Side-chain replacements in a minibinder against glycine cleavage system H protein

This site on the glycine cleavage system H protein from Clostridiales Family XVII Incertae Sedis poses a problem of mixed chemistry. Nonpolar side chains, acidic and basic groups, and exposed backbone lie close together, so a binder must cover nonpolar surface while compensating the polar groups it takes out of water.

Target sequence: MATVSECNIPEDRYYWIDKHVWARRLAGDEIEVGITDPAQALAGKILVCRIKKVGRELKRGASAATLESGKWVGGVSTPVAGVISQINEAAENDPESLNRDPYGTWLFRLHASSPDEDLALLVTGADAVSLYQQKILQDGISCHHS

Starting sequence of the 70-residue, three-helix binder: NQSPEDQRRYEELRREMYEVGRDFLRNGMFDDASEEEVKREQRRLYALMMAVASPEQRRELRREAEFMLS

All structures and outcomes here are computed, and experiments might show different effects on binding. Each trial modifies the parent sequence, meaning the best design so far, and is compared with it.

1. F30D replaces a binder loop phenylalanine that rests on target Arg50, Lys52 and Thr66. In this variant, predicted recognition of the target is better, and it becomes the parent sequence. Asp30 forms a salt bridge with target Lys53, and binder Met29 gains contact with target Arg50 and Ala65, although binder Asp32 loses its bridge to target Lys52. A carboxylate probably suits this basic patch, and removing the ring may make room for the methionine.

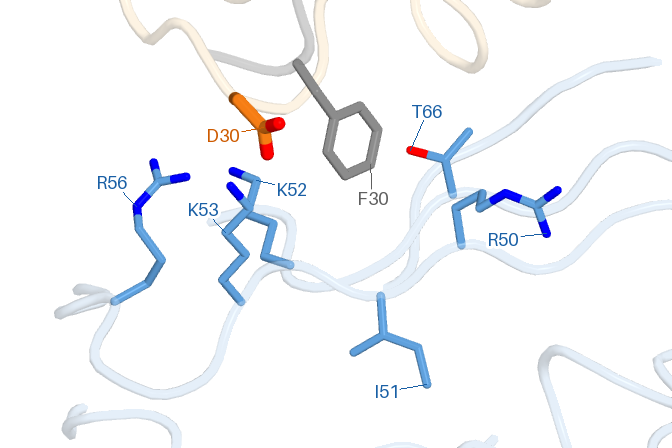
F30D with target Arg50, Lys52, Lys53 and Thr66, showing the old side chain in gray, the new one in orange and target residues in blue. Here and below, any dashes link polar atoms that lie close in one sampled model; the text follows the consensus of the predictions, so the two can differ.

2. M29Q/D30W/E35Y/F67W alters Met29, which lies against target Arg50, Ile51, Lys52, Ala65 and Thr66; Asp30 and Glu35, which pair with target Lys53 and Lys52; and Phe67, which touches target His20, Ala39 and Trp72. With these swapped in, the design ends up a weaker predicted binder. Gln29 has no lasting contact, both salt bridges disappear, and Trp67 loses target Trp72 and a backbone hydrogen bond to target Gly75. New packing by Trp30 and Tyr35 apparently cannot compensate.

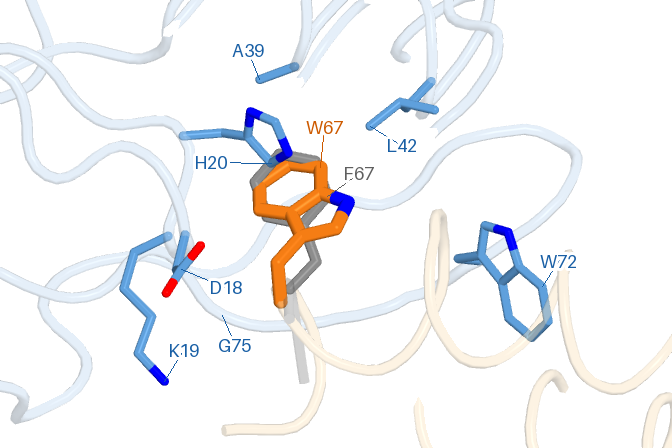
F67W with target Lys19, His20, Ala39 and Trp72.

3. L25I/M29L/R63F/F67Y changes binder Met29 and Phe67 along with Leu25, which sits on target Val48, Arg50, Thr66 and Glu68, and Arg63, which hydrogen-bonds to the backbone of target Asp139. The modelled interaction suffers greatly. Ile25 keeps its patch, but Leu29 disengages, Phe63 lacks the hydrogen bond, and Tyr67 loses target Trp72 and Gly75. Any of these losses could contribute.

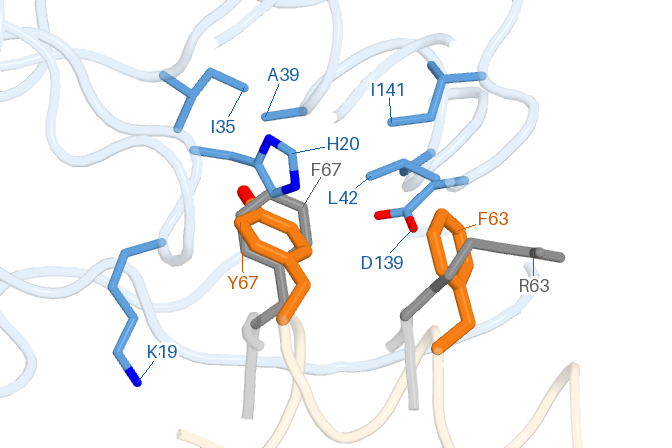
R63F/F67Y with target Lys19, His20, Ala39, Leu42 and Asp139.

4. M29D/F67T replaces the loop methionine on the target's Arg50 to Lys52 stretch and the helix 3 ring beside target His20, Ala39 and Trp72. The computed outcome for engagement is a large loss. Asp29 finds no stable partner, and Thr67 keeps only the backbone hydrogen bond to target Gly75. Loss of nonpolar packing at one or both positions is the likely cause.

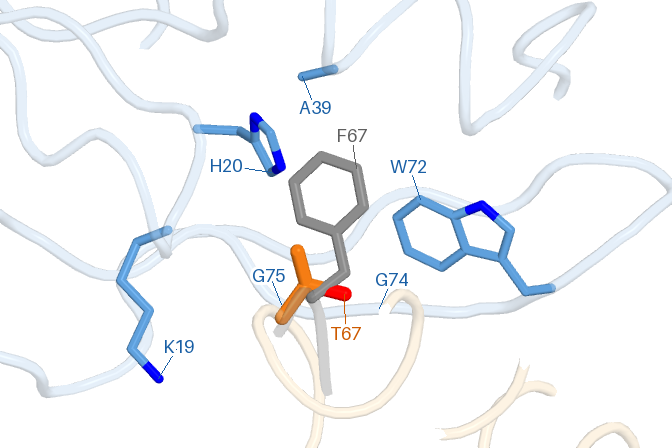
F67T with target His20, Ala39, Trp72 and Gly75.

5. L25M exchanges the helix 1 leucine on target Val48, Arg50, Thr66 and Glu68 for an unbranched side chain. Its predicted effect on binding is essentially null, and the parent sequence stays. Met25 keeps those contacts, reaches target Leu67 and makes a backbone hydrogen bond to target Arg50. The patch seems to accept either nonpolar shape.

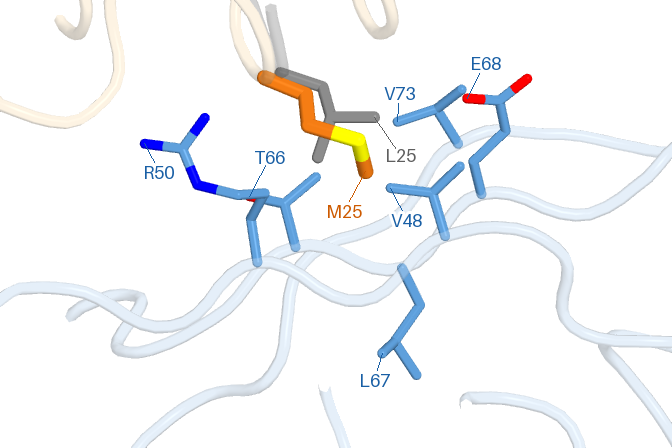
L25M with target Val48, Arg50, Thr66, Leu67 and Glu68.

6. D30E/D32W changes the binder aspartates that pair with target Lys53 and Arg56. In this variant, predicted recognition is far poorer. Neither new side chain holds on to the target, and binder Met29 loses target Ala65. Tryptophan removes a charge, while glutamate may place its charge less suitably, but the two effects are not separated.

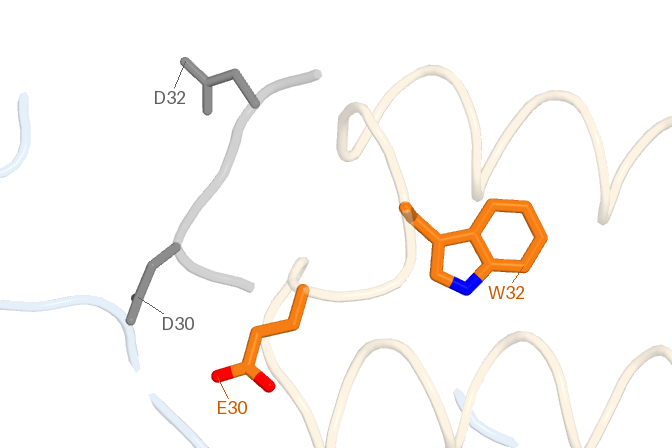
D30E/D32W, with the old binder laid onto the new pose and no target residue close enough to draw.

7. L25N puts a small amide where leucine covers target Val48, Arg50, Thr66 and Glu68. The design ends up a much weaker binder in the prediction. Asn25 hydrogen-bonds to target Thr66 but no longer reaches Val48 or Glu68. Since methionine is tolerated, the position probably needs nonpolar bulk, for which a hydrogen bond is a poor substitute.

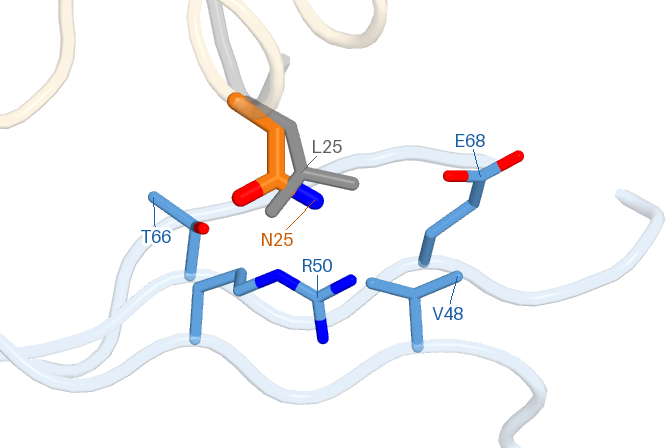
L25N with target Val48, Arg50, Thr66 and Glu68.

8. Y18I/F67W changes binder Phe67 together with Tyr18, a helix 1 residue that lies against target Lys71, Trp72 and Val73 and hydrogen-bonds to target Glu68 and the Ser69 backbone. The predicted interaction suffers. Ile18 touches only target Lys71, while Trp67 gains target Lys19, Leu42 and Ala43 but gives up Trp72 and Gly75. Losing the tyrosine's ring and hydroxyl plausibly contributes, as may the altered contacts at position 67.

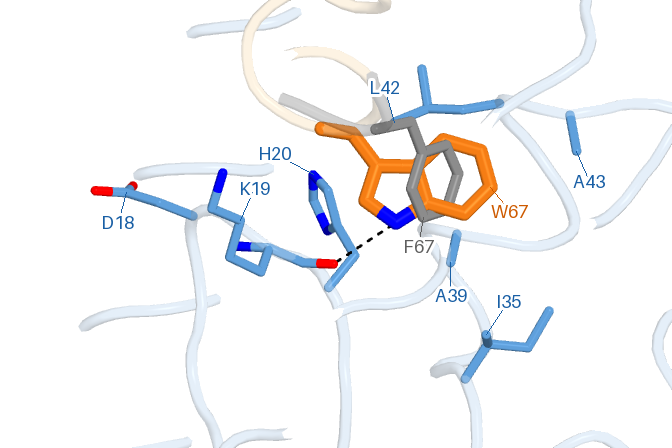
F67W with target Lys19, His20, Ala39, Leu42 and Ala43.

9. L25M/D32T/E35Q/F67L replaces the leucine on target Val48, the acids paired with target Arg56 and Lys52, and the ring beside target His20. The computed outcome is a large loss of engagement. The binder cannot be placed reliably, so no contacts explain the result. L25M alone is neutral, which points toward the other replacements or their combination.

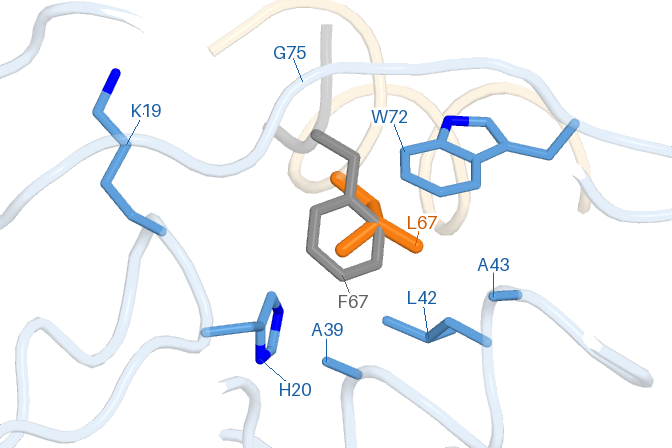
F67L with target His20, Ala39, Leu42 and Trp72.

10. D32E lengthens the helix 2 acid that forms a salt bridge with target Arg56. The expected effect on binding is about nil, and the parent sequence keeps aspartate. Glu32 only grazes that arginine, and binder Arg26 loses its bridge to target Glu68, while binder Phe67 gains target Leu42. These salt bridges may be worth little, or the new packing may offset them.

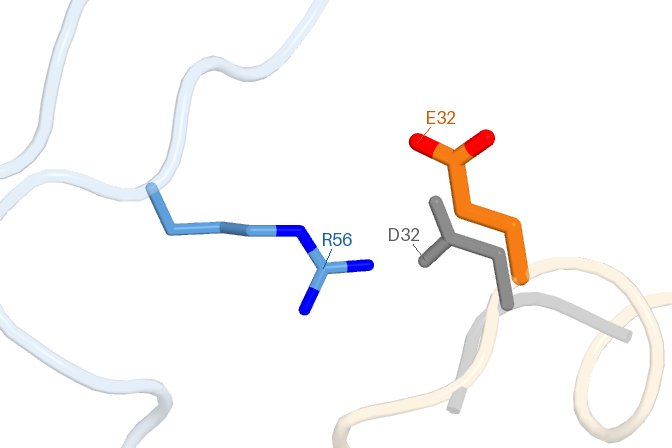
D32E with target Arg56.

11. R63Y replaces the helix 3 arginine that leans on target Asp139 and hydrogen-bonds to its backbone. Predicted recognition of the target is poorer. Tyr63 makes the same contacts, so they do not explain the decline. One possibility is that a positive charge near the aspartate helps even without a direct salt bridge.

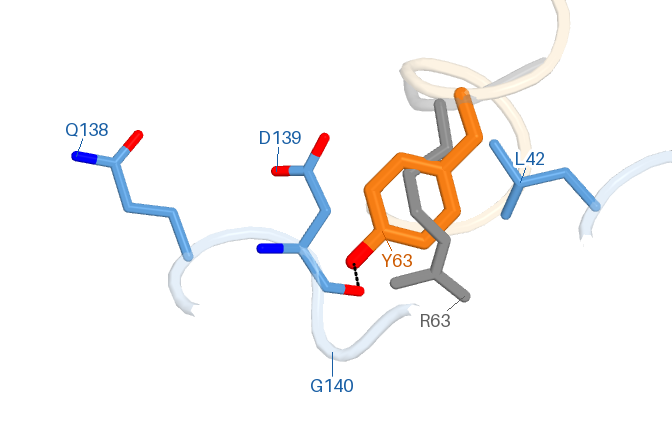
R63Y with target Leu42, Gln138, Asp139 and Gly140.

12. L25I/E66A changes the leucine on the target's Val48 patch and a helix 3 glutamate that pairs with target Lys135 but sits near target Asp18 and Asp139. The design ends up a stronger predicted binder and becomes the parent sequence. Ile25 trades target Glu68 for Leu67 and adds a backbone hydrogen bond to Arg50, while Ala66 makes only glancing contact. Binder Phe67 gains target Leu42 and Gly74. Relief of repulsion between acids is a plausible reason, though neither replacement is tested alone.

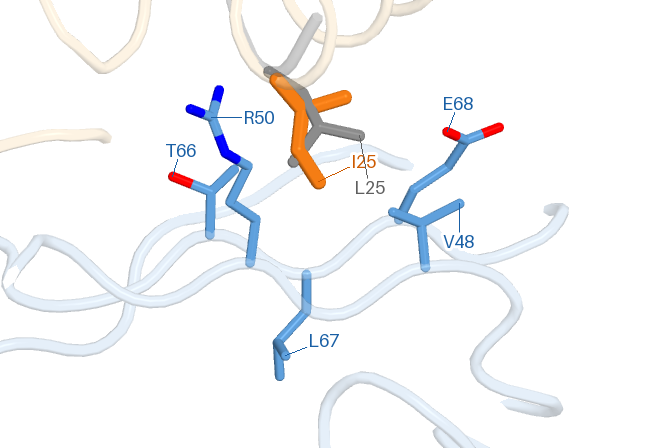
L25I with target Val48, Arg50, Thr66 and Leu67.

13. F67M/S70N replaces the ring now touching target His20, Ala39, Leu42, Trp72 and Gly74, and the terminal serine that hydrogen-bonds to target Gly61, Ser63 and Ser77. The modelled interaction suffers badly. Met67 keeps its backbone bond but packs only against target Ala39 and Trp72, and Asn70 loses target Ser63. Sparser packing and a reduced polar network may both matter.

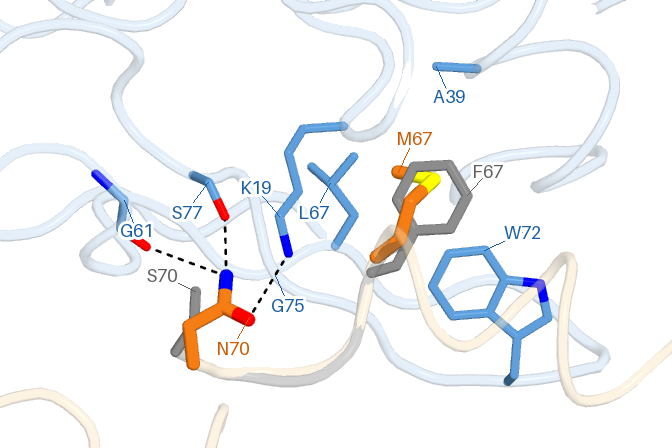
F67M/S70N with target Ala39, Gly61, Trp72, Gly75 and Ser77.

14. E35D/Q42L/R63K/S70R alters the acid paired with target Lys52, a glutamine brushing target Val73, the arginine on target Leu42 and Asp139, and the terminal serine. The predicted outcome for engagement is a large loss. Asp35 keeps its salt bridge, but binder Leu42 has no steady partner, Lys63 loses the hydrogen bond to target Asp139, and Arg70 forfeits all of serine's bonds. The missing hydrogen bonds are the likeliest explanation.

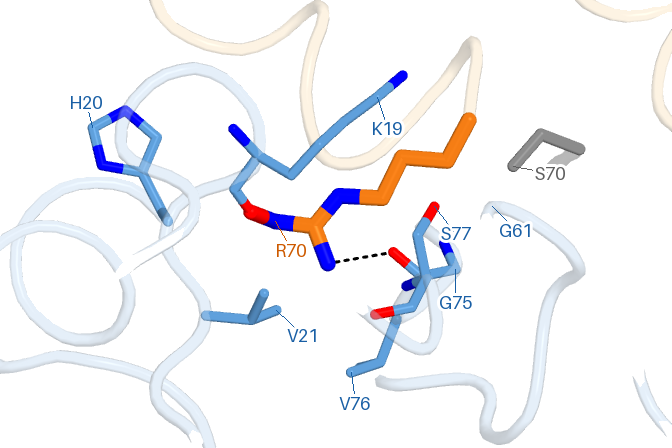
S70R with target Lys19, Gly61, Gly75 and Ser77.

15. F67M/S70G replaces the ring between target His20 and Trp72 and removes the side chain of the serine bonded to target Gly61, Ser63 and Ser77. The computed effect on binding is strongly unfavorable. Met67 again loses target His20, Leu42 and Gly74, and Gly70 comes away from the target. The methionine shared with trial 13 is suspect, but both variants also lack binder Ser70.

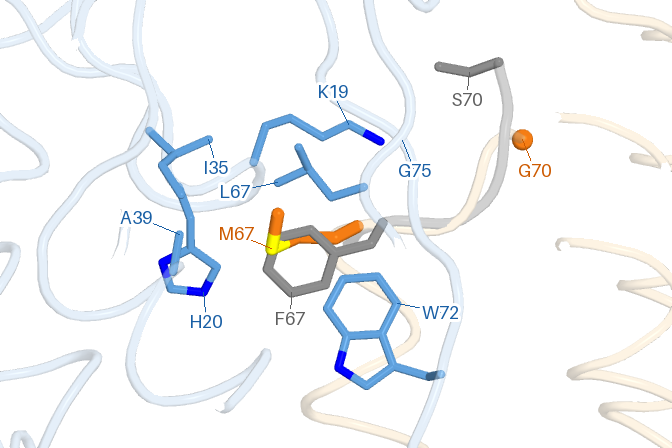
F67M/S70G with target His20, Ala39, Trp72 and Gly75.

16. L48E introduces a charge at a helix 2 position with no persistent target contact. Predicted recognition is intact, and the parent sequence is unchanged. Glu48 also stays clear of the target, which probably explains why the replacement matters so little.

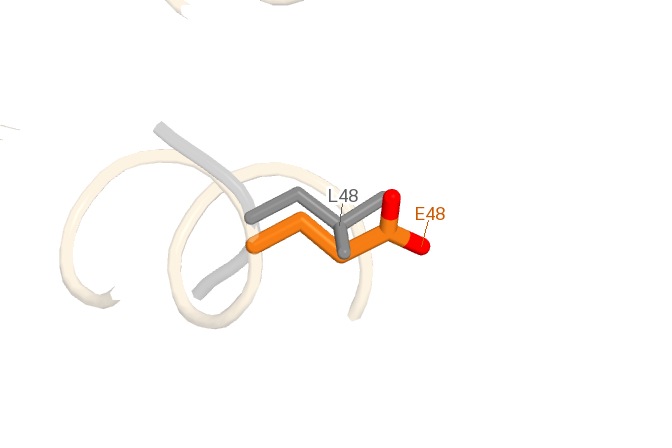
L48E, with no target residue close enough to draw.

17. E5A/I25M/Q42K/M68Q changes a glutamate outside the interface, the isoleucine on the target's Val48 patch, and binder Gln42 and Met68, which skim target Val73 and Ser63, respectively. With these swapped in, the design is predicted to bind more strongly and becomes the parent sequence. Lys42 hydrogen-bonds to the backbone of target Val73, Gln68 lies against target Trp72, Met25 covers the usual patch, and Ala5 remains uninvolved. The new contacts at positions 42 and 68 may outweigh losses elsewhere, including binder Ser70's bond to target Gly61, but no single replacement can be credited.

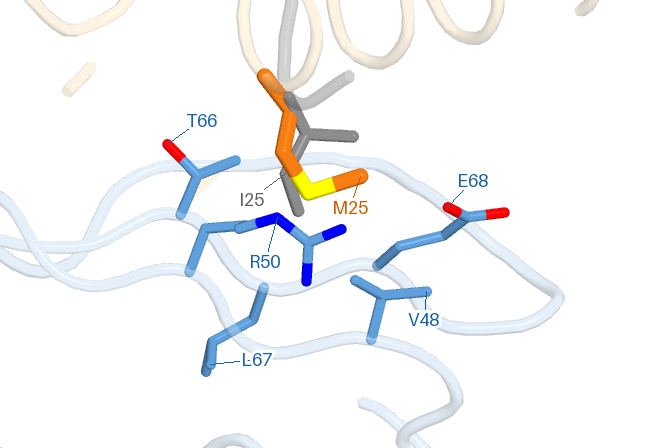
I25M with target Val48, Arg50, Thr66, Leu67 and Glu68.

18. Y18S/F67Y shrinks the tyrosine along the target's Glu68 to Val73 segment and adds a hydroxyl to the ring on target His20, Ala39, Trp72 and Gly74. The predicted interaction suffers severely. Tyr67 gains packing and hydrogen bonds to the backbone of target Lys19 and His20, whereas Ser18 scarcely reaches target Trp72 and Val73. Loss of binder Tyr18 is the simplest explanation, although burying the new hydroxyl may also carry a cost.

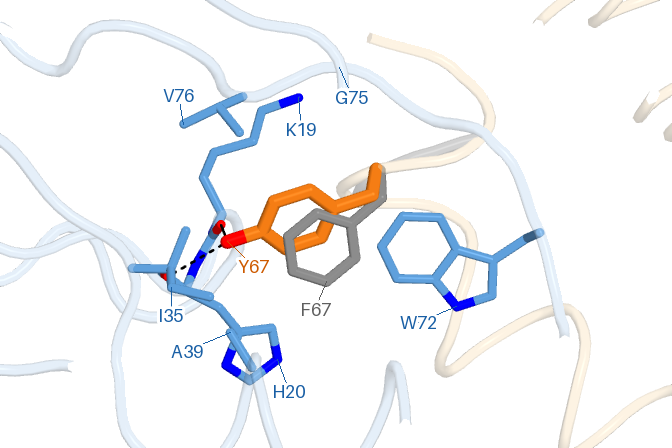
F67Y with target Lys19, His20, Ile35, Ala39 and Trp72.

The best design is the variant from trial 17, which carries E5A/L25M/F30D/Q42K/E66A/M68Q relative to the start. It is predicted to bind far better than the starting design, and its interface is modelled with confidence.

Final sequence: NQSPADQRRYEELRREMYEVGRDFMRNGMDDDASEEEVKREKRRLYALMMAVASPEQRRELRREAAFQLS

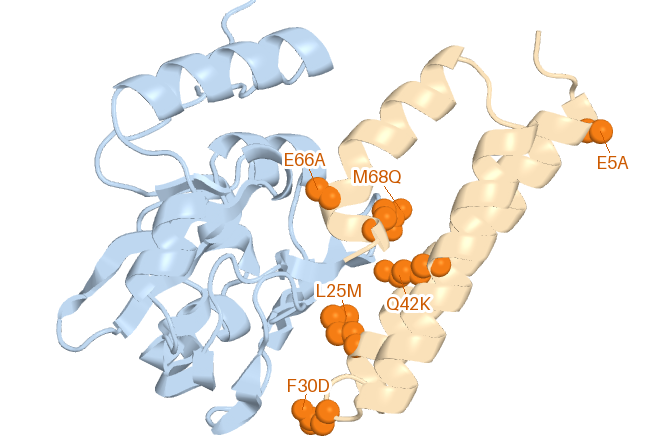
The whole final complex, with the target in pale blue, the binder in pale orange and side chains that differ from the start as orange spheres.

The predictions favor a binder that anchors nonpolar side chains on the target and matches the charges around them. Binder position 25 needs nonpolar bulk: leucine and methionine perform alike, isoleucine appears in an improved design, and asparagine is very costly. Binder Tyr18 joins ring packing to hydrogen bonding, Met29 lies across target Arg50 and Thr66, Phe67 sits among target His20, Ala39 and Trp72, and Ser70 offers a small polar partner to target Ser77. Every variant replacing one of these four residues fares worse, although none is replaced alone.

Among polar positions, the predictions favor aspartate at binder position 30, facing the target's basic patch alongside the retained acids at 32 and 35, and arginine at 63 beside target Asp139. Binder Ala66, Lys42 and Gln68 are supported only as parts of combinations. The predictions argue against a short polar residue at 25 and, less directly, against an acid at 66 near the target's aspartates, stripping charge from the 30 to 35 segment, and altering the rings at 18 and 67.